# A nanobody against a 2Fe-2S ferredoxin-type domain

Our target was a 2Fe-2S ferredoxin-type domain-containing protein from Acidobacteriota. Every structure and every effect on binding here came from prediction, so each is a plausible guess and none is a measurement.

The target sequence: MNLTNLEDILEPFNRLIQINIQDETVSVPENNYLLRCLQFLKLEAISMGDFCWNGNCANCQVWVITDNGEKPVLSCRTRVQEGMKISRMSDTLKAIFIKPAP

The starting nanobody, numbered sequentially along its chain: QVQLVESGGGSVQAGGSLRLSCAASGYTINDHIMAWFRQAPGKGDERVAVIIAIAGSTNYADSVKGRFTISQDNAKNTVYLQMNSLKPEDTALYYCASKDTFRVRDGYANWGQGTQVTVSS

In silico complex, binder last:
Amino acid sequence: MNLTNLEDILEPFNRLIQINIQDETVSVPENNYLLRCLQFLKLEAISMGDFCWNGNCANCQVWVITDNGEKPVLSCRTRVQEGMKISRMSDTLKAIFIKPAP
Amino acid sequence: QVQLVESGGGSVQAGGSLRLSCAASGYTINDHIMAWFRQAPGKGDERVAVIIAIAGSTNYADSVKGRFTISQDNAKNTVYLQMNSLKPEDTALYYCASKDTFRVRDGYANWGQGTQVTVSS
């Protein structure tokens, strides 16, 4: 994956929507898979990361809060929705989004 | 009127550092994807760094990764390129460009005039 092209392959979008990652509200493109939205937020790290983008690995797994509790989903296969709340991430994603405590 | 103005170019010895600036007017950089390109003599254009301003997310060409850093200052409506560990191969005309975040497929619509960087041995 080189520098230039991931923002050019996002699905068309007309607005940013709000989601939550562990108490932090972030703005991401509508009409995209969640892993593309994470890429929008951390372009180099996600682009260079060990992700299959096809659902065959669990490196993109997150847990989303629903009415029935936490549900594991593959962010590469899950469409982003307004107000989506991500409570946990895989170790691969934690290394990118969540700094470990000293 | 929409305008991008680069500054900070110059001559430096190999191993040195320079910081380029790209000041935007006529629009807010936070609504745009900002990029630095370079053109060496007899060579095609190379995009060396990009920032998605609203997200603060960045990406770099392999040729500059670890040495160059793109950043932004929204209060000054300015994008920077910090260039460290410069090599003679980095000698080029450096210029910035922008495109609307919601029109990523339309390509870069705004271009600066460029600032020359010369790295001597």
């Amino acid at each position: 994956m080189n520098l230039t092209n991931l923002e050019d392959i996002l699905e068309p979008f007309n607005r940013l929507i709000q989601i939550n990652i562990q108490d932090e509200t972030v703005s991401v493109p509508e009409n995209n898979y969640l892993l593309r939205c994470l890429q929008f937020l951390k372009l180099e790290a996600i682009s260079m990361g060990d992700f299959c983008w096809n659902g065959n690995c669990a490196n993109c797994q997150v847990w989303v809060i629903t009415d029935n509790g936490e549900k594991p989903v593959l962010s590469c296969r899950t469409r982003v929705q307004e107000g989506m709340k991500i409570s946990r991430m895989s170790d691969t994603l934690k290394a990118i989004f969540i700094k470990p405590a000293p | 009127q929409v305008q991008l103005v680069e500054s900070g170019g110059g001559s430096v010895q190999a191993g040195g550092s320079l910081r380029l600036s790209c000041a935007a007017s006529g629009y807010t950089i936070n609504d745009h994807i900002m990029a630095w390109f370079r053109q060496a003599p007899g060579k095609g254009d190379e995009r060396v760094a990009v920032i998605i301003a609203i997200a603060g997310s960045t990406n770099y060409a392999d040729s500059v990764k670890g040495r160059f850093t793109i950043s932004q200052d929204n209060a000054k409506n300015t994008v920077y390129l910090q260039m460290n560990s410069l090599k003679p191969e980095d000698t080029a005309l450096y210029y910035c460009a922008s495109k609307d975040t919601f029109r990523v497929r339309d390509g870069y619509a705004n271009w600066g005039q460029g600032t020359q960087v010369t790295v001597s041995s």

The nanobody's CDR2 lay against a helical stretch of the target, from Phe40 to Glu44. Its CDR3 reached the target's Glu7 and the run from Phe13 to Leu16. From the framework, Arg47 rested on the target's Leu3, and Lys65 formed a salt bridge with the target's Glu44. Each candidate was built on, and compared with, the best design so far, which we will call the working design.

## CDR2 and the target's Phe40

We began with S57Y. The binder's Ser57 hydrogen-bonded to the backbone of the target's Phe40 and touched Leu41, Lys42 and Leu43. This candidate was expected to be a weaker binder. It could not be placed reliably on the target, perhaps because a tyrosine ring cannot fit where a serine tucks against backbone.

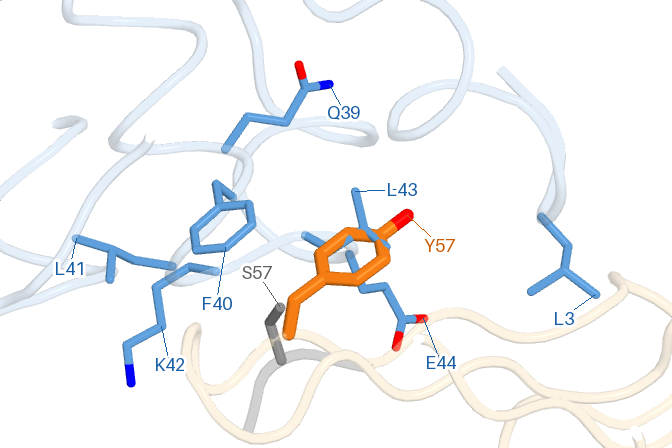
S57Y laid onto the earlier pose near the target's Phe40 to Glu44, with the old side chain gray, the new one orange and target residues blue. Dashes in these pictures mark polar contacts in a single prediction; a bond that most other predictions lack is treated as absent in the text.

Next came I52D, at an isoleucine that packed against the target's Phe40. The prediction was for weaker binding, with no dependable pose. Burying a carboxylate against an aromatic ring probably costs water contacts that nothing there repays.

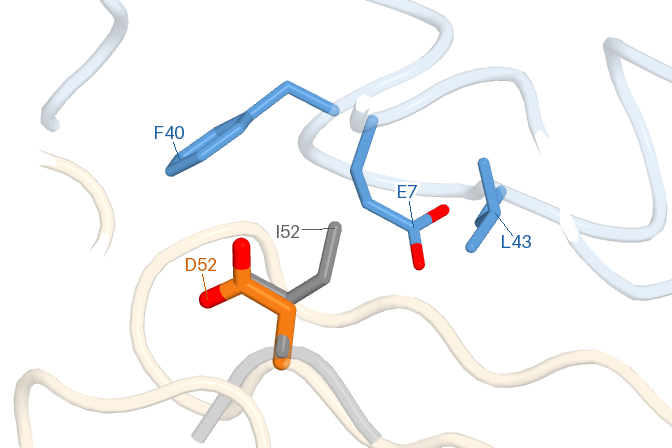
I52D laid onto the earlier pose, with the target's Glu7, Phe40 and Leu43.

## CDR1, CDR3 and the target's Glu7

M34N and K99A came together. The binder's Met34 had no steady target contact, and Lys99 only grazed the target's Glu7. We got an expected weaker binder whose placement was uncertain. Losing a positive charge near Glu7 could explain that, as could disturbing the nanobody's core at position 34.

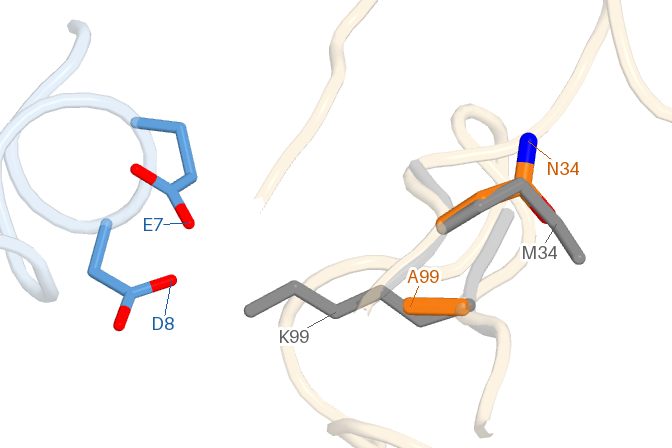
K99A and M34N laid onto the earlier pose, with the target's Glu7 and Asp8.

Another pair, I33L and V104D, changed an isoleucine with no lasting target contact and a valine that leaned on the target's Glu7. It was expected to bind more weakly, and no clear pose emerged. Aspartate beside glutamate suggests repulsion, though I33L may have contributed.

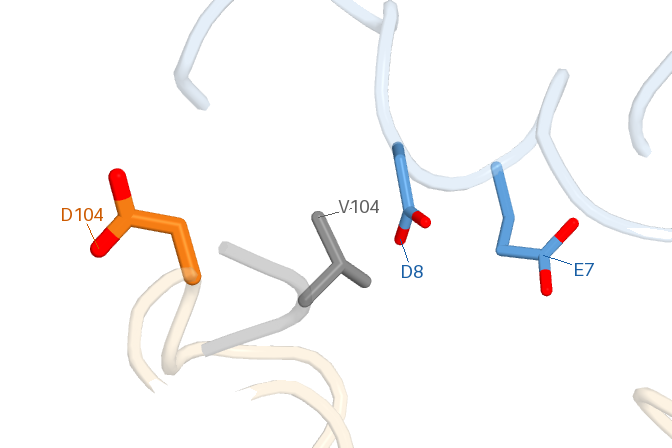
V104D laid onto the earlier pose, with the target's Glu7 and Asp8.

V104G then changed that valine by itself. The result was a predicted weaker binder, again without a settled position. Glycine offers no side chain to pack against the target's Glu7, and it may also loosen the loop.

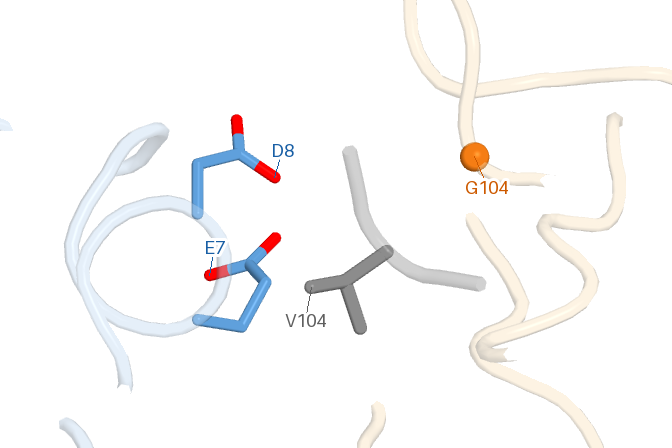
V104G laid onto the earlier pose, with the target's Glu7 and Asp8.

## Across CDR2 and CDR3

The following candidate combined N59E and T101M. The binder's Asn59 lay against the target's Leu3, Leu43 and Glu44, while Thr101 touched Phe13 and Phe40. This one was expected to be a far stronger binder, and it became the working design.

Glu59 kept the old contacts and added hydrogen bonds to both the side chain and backbone of the target's Thr4. Met101 packed on the target's Leu16 and Phe40. The binder's Ser57 gave up its packing on Lys42 but gained hydrogen bonds to the backbone of Leu41 and Leu43. A longer polar reach and a flexible hydrophobic side chain both plausibly helped, but we cannot divide the credit.

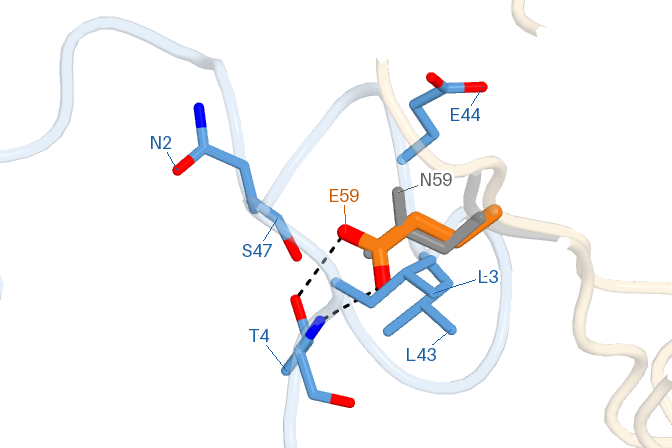
N59E with the target's Leu3, Thr4, Leu43 and Glu44.

K99N replaced a lysine that by now formed a salt bridge with the target's Glu7. Predicted binding fell sharply, and the pose became unreliable. Asparagine is shorter and neutral, so the lost charge pair is the likely cause.

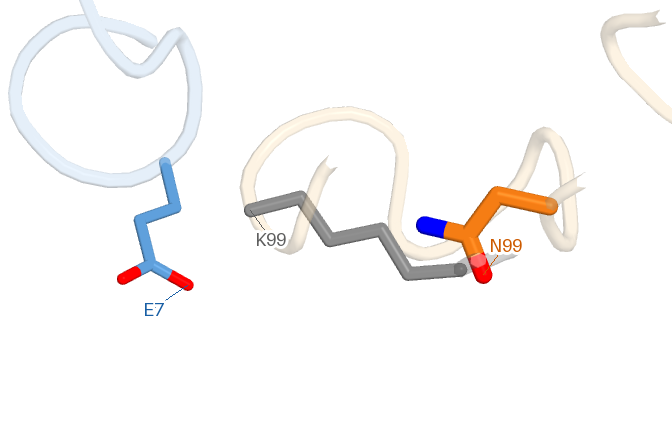
K99N with the target's Glu7.

A55G removed a methyl group that rested on the target's Phe40 and Leu41. The candidate was expected to be a much weaker binder, with no trustworthy placement. That small group may fill a snug hydrophobic spot, and glycine may make CDR2 too flexible.

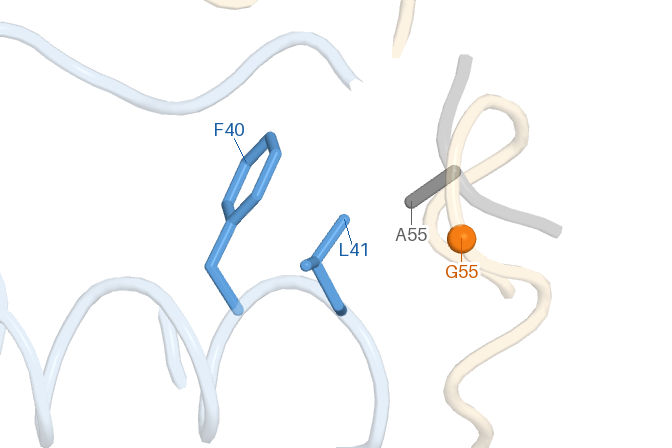
A55G with the target's Phe40 and Leu41.

Then we had F102I with V104E. The binder's Phe102 lay along the target's Phe13, Asn14 and Arg15, and Val104 still touched Glu7. A far weaker binder was predicted, and its pose was unresolved. Either the loss of a broad ring or another acid near Glu7 could have been responsible.

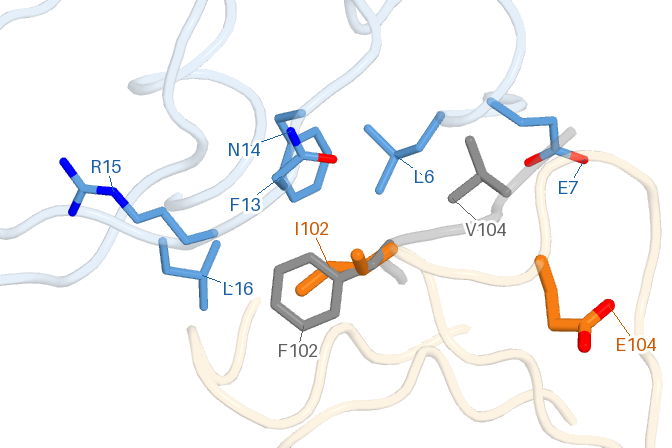
F102I and V104E with the target's Glu7 and Phe13 to Leu16.

V104L lengthened the side chain on the target's Glu7 by one carbon. We expected a stronger binder from it, and it was carried forward. Leu104 reached the target's Leu6 as well, and the binder's Met101 picked up Phe13. Leucine probably filled hydrophobic space that valine had left open.

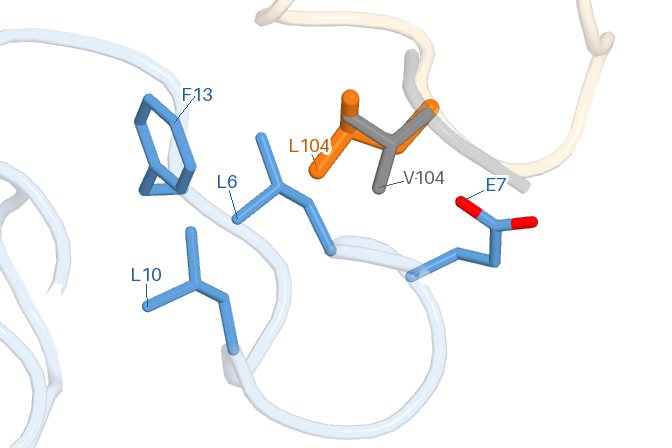
V104L with the target's Leu6, Glu7, Leu10 and Phe13.

## CDR2 between the target's Leu16 and Leu43

I54F replaced an isoleucine that packed on the target's Leu16 and Phe40. Expected binding was essentially unchanged, so the working design stayed. The ring kept Leu16 and traded Phe40 for the target's Ser27, apparently an even exchange.

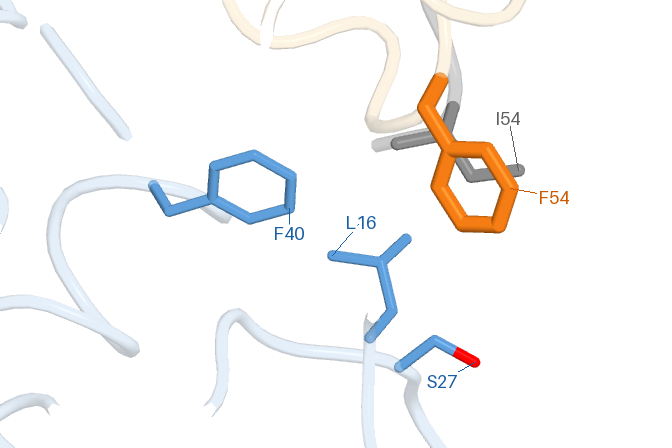
I54F with the target's Leu16, Ser27 and Phe40.

I52L moved the branch point of a side chain that now sat among the target's Leu6, Phe40 and Leu43. This candidate was expected to be a weaker binder. Leu52 lost Leu43, and the binder's Ser57 lost its hydrogen bonds to the backbone of Leu41 and Leu43. Shape therefore seems to matter here along with hydrophobicity.

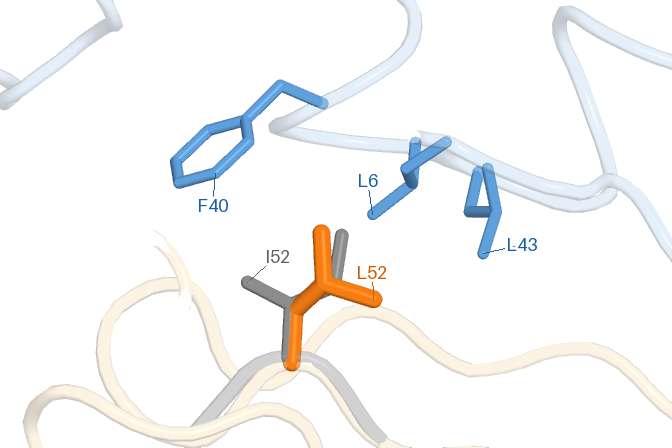
I52L with the target's Leu6, Phe40 and Leu43.

S57W changed the serine that, in the working design, hydrogen-bonded to the target's backbone from Phe40 through Leu43. It gave a much weaker predicted binder with no convincing pose. Like tyrosine, tryptophan is probably too large to reproduce those close bonds.

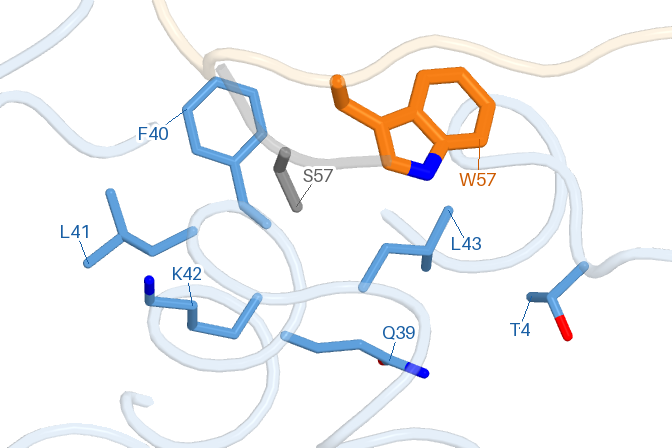
S57W with the target's Gln39 to Leu43.

I54A trimmed the isoleucine on the target's Leu16 and Phe40 to a methyl group. The candidate was expected to be a stronger binder and became the working design. Ala54 only brushed those two residues, so the contacts do not explain the gain. Relief of crowding is one possibility.

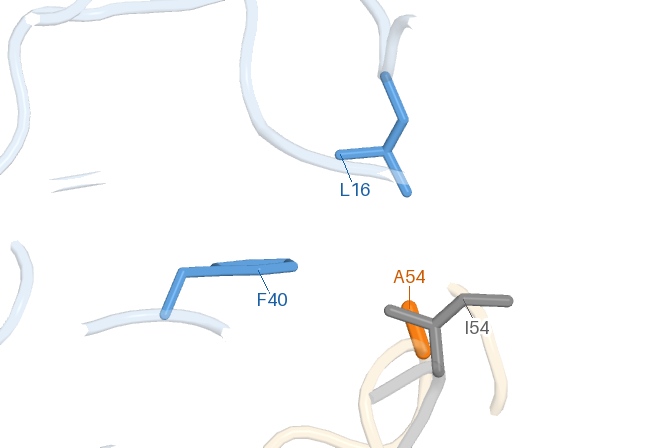
I54A with the target's Leu16 and Phe40.

## Around the target's Leu10 and Glu44

A54Y and L104F brought in two rings. The binder's Ala54 made little contact, while Leu104 now packed on the target's Leu6, Glu7 and Leu10. The expectation was a weaker binder. Tyr54 touched the target's Leu16 and Ser27, and Phe104 added Pro12 and Phe13. The binder's Phe102 gained Leu16, and Arg105 gained hydrogen bonds to the backbone of Glu7 and Leu10. More contacts evidently did not mean a better fit, and either ring could have been the cause.

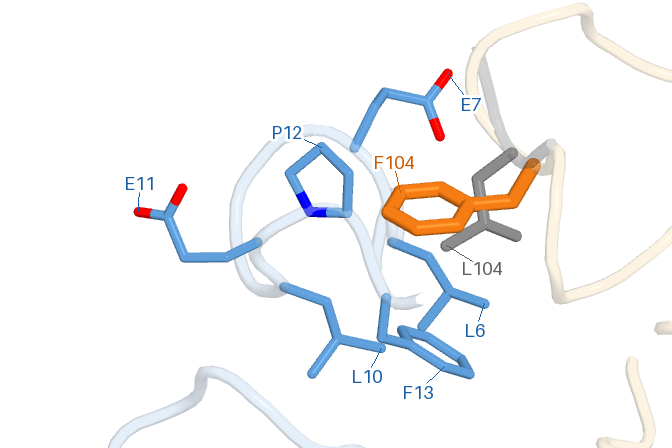
L104F with the target's Leu6, Glu7 and Leu10 to Phe13.

L104Y changed only the leucine on the target's Leu6, Glu7 and Leu10. It was expected to be a far weaker binder. Tyr104 packed on Leu6, Glu7 and Phe13 and hydrogen-bonded to the backbone of Leu10, while the binder's Phe102 gained Leu16. These contacts do not account for the drop, though a rigid ring may strain a site that suits leucine.

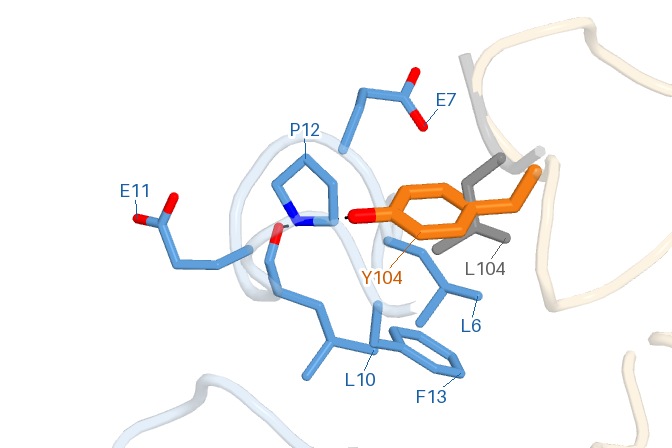
L104Y with the target's Leu6, Glu7 and Leu10 to Phe13.

T58K altered a residue whose backbone hydrogen-bonded to the backbone of the target's Glu44. We saw no real change in expected binding, and the mutation was not kept. Lys58 retained that bond, which probably depends little on the side chain.

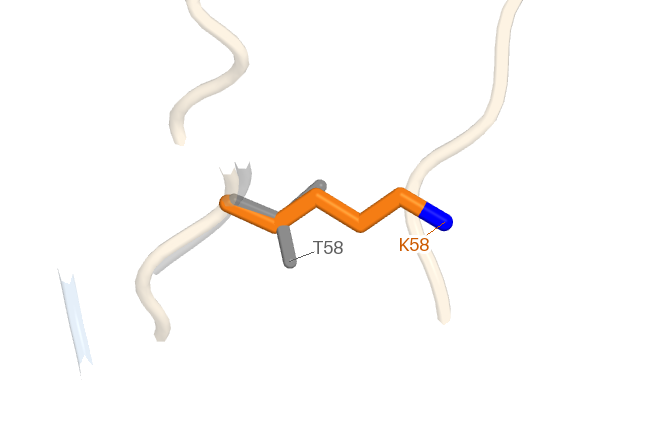
T58K, with no target residue close enough to be drawn.

## The whole interface

The best design carried N59E, T101M, V104L and I54A. It had a confidently predicted interface and was expected to be a far stronger binder than the starting nanobody.

Its sequence: QVQLVESGGGSVQAGGSLRLSCAASGYTINDHIMAWFRQAPGKGDERVAVIIAAAGSTEYADSVKGRFTISQDNAKNTVYLQMNSLKPEDTALYYCASKDMFRLRDGYANWGQGTQVTVSS

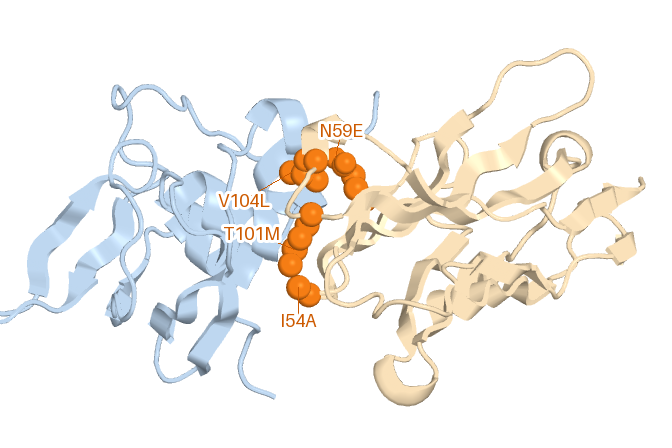
The final complex, with the target pale blue, the binder pale orange and the side chains that differ from the start as orange spheres.

What does this target want from a binder? The predictions favor well-fitted hydrophobic side chains around its Phe40: isoleucine at binder position 52, alanine at 55 and, in the best design, methionine at 101. They favor a small serine at 57, bonded to the target's backbone from Phe40 to Leu43. Glutamate at 59 reached the target's Thr4, although its benefit was seen only together with Met101.

Near the target's Glu7, the predictions favor lysine at 99 for a salt bridge and leucine at 104 to pack on Leu6 and Leu10. The binder's Phe102 covered the target's Phe13 to Arg15 and seems worth keeping, though it was never changed alone. Alanine did best at 54, and 58 accepted threonine or lysine.

The predictions argue against rings at 57, aspartate or even leucine at 52, glycine at 55 or 104, loss of the charge at 99, and tyrosine at 104. Acids and phenylalanine at 104 also look unpromising, but each was tried only alongside another mutation.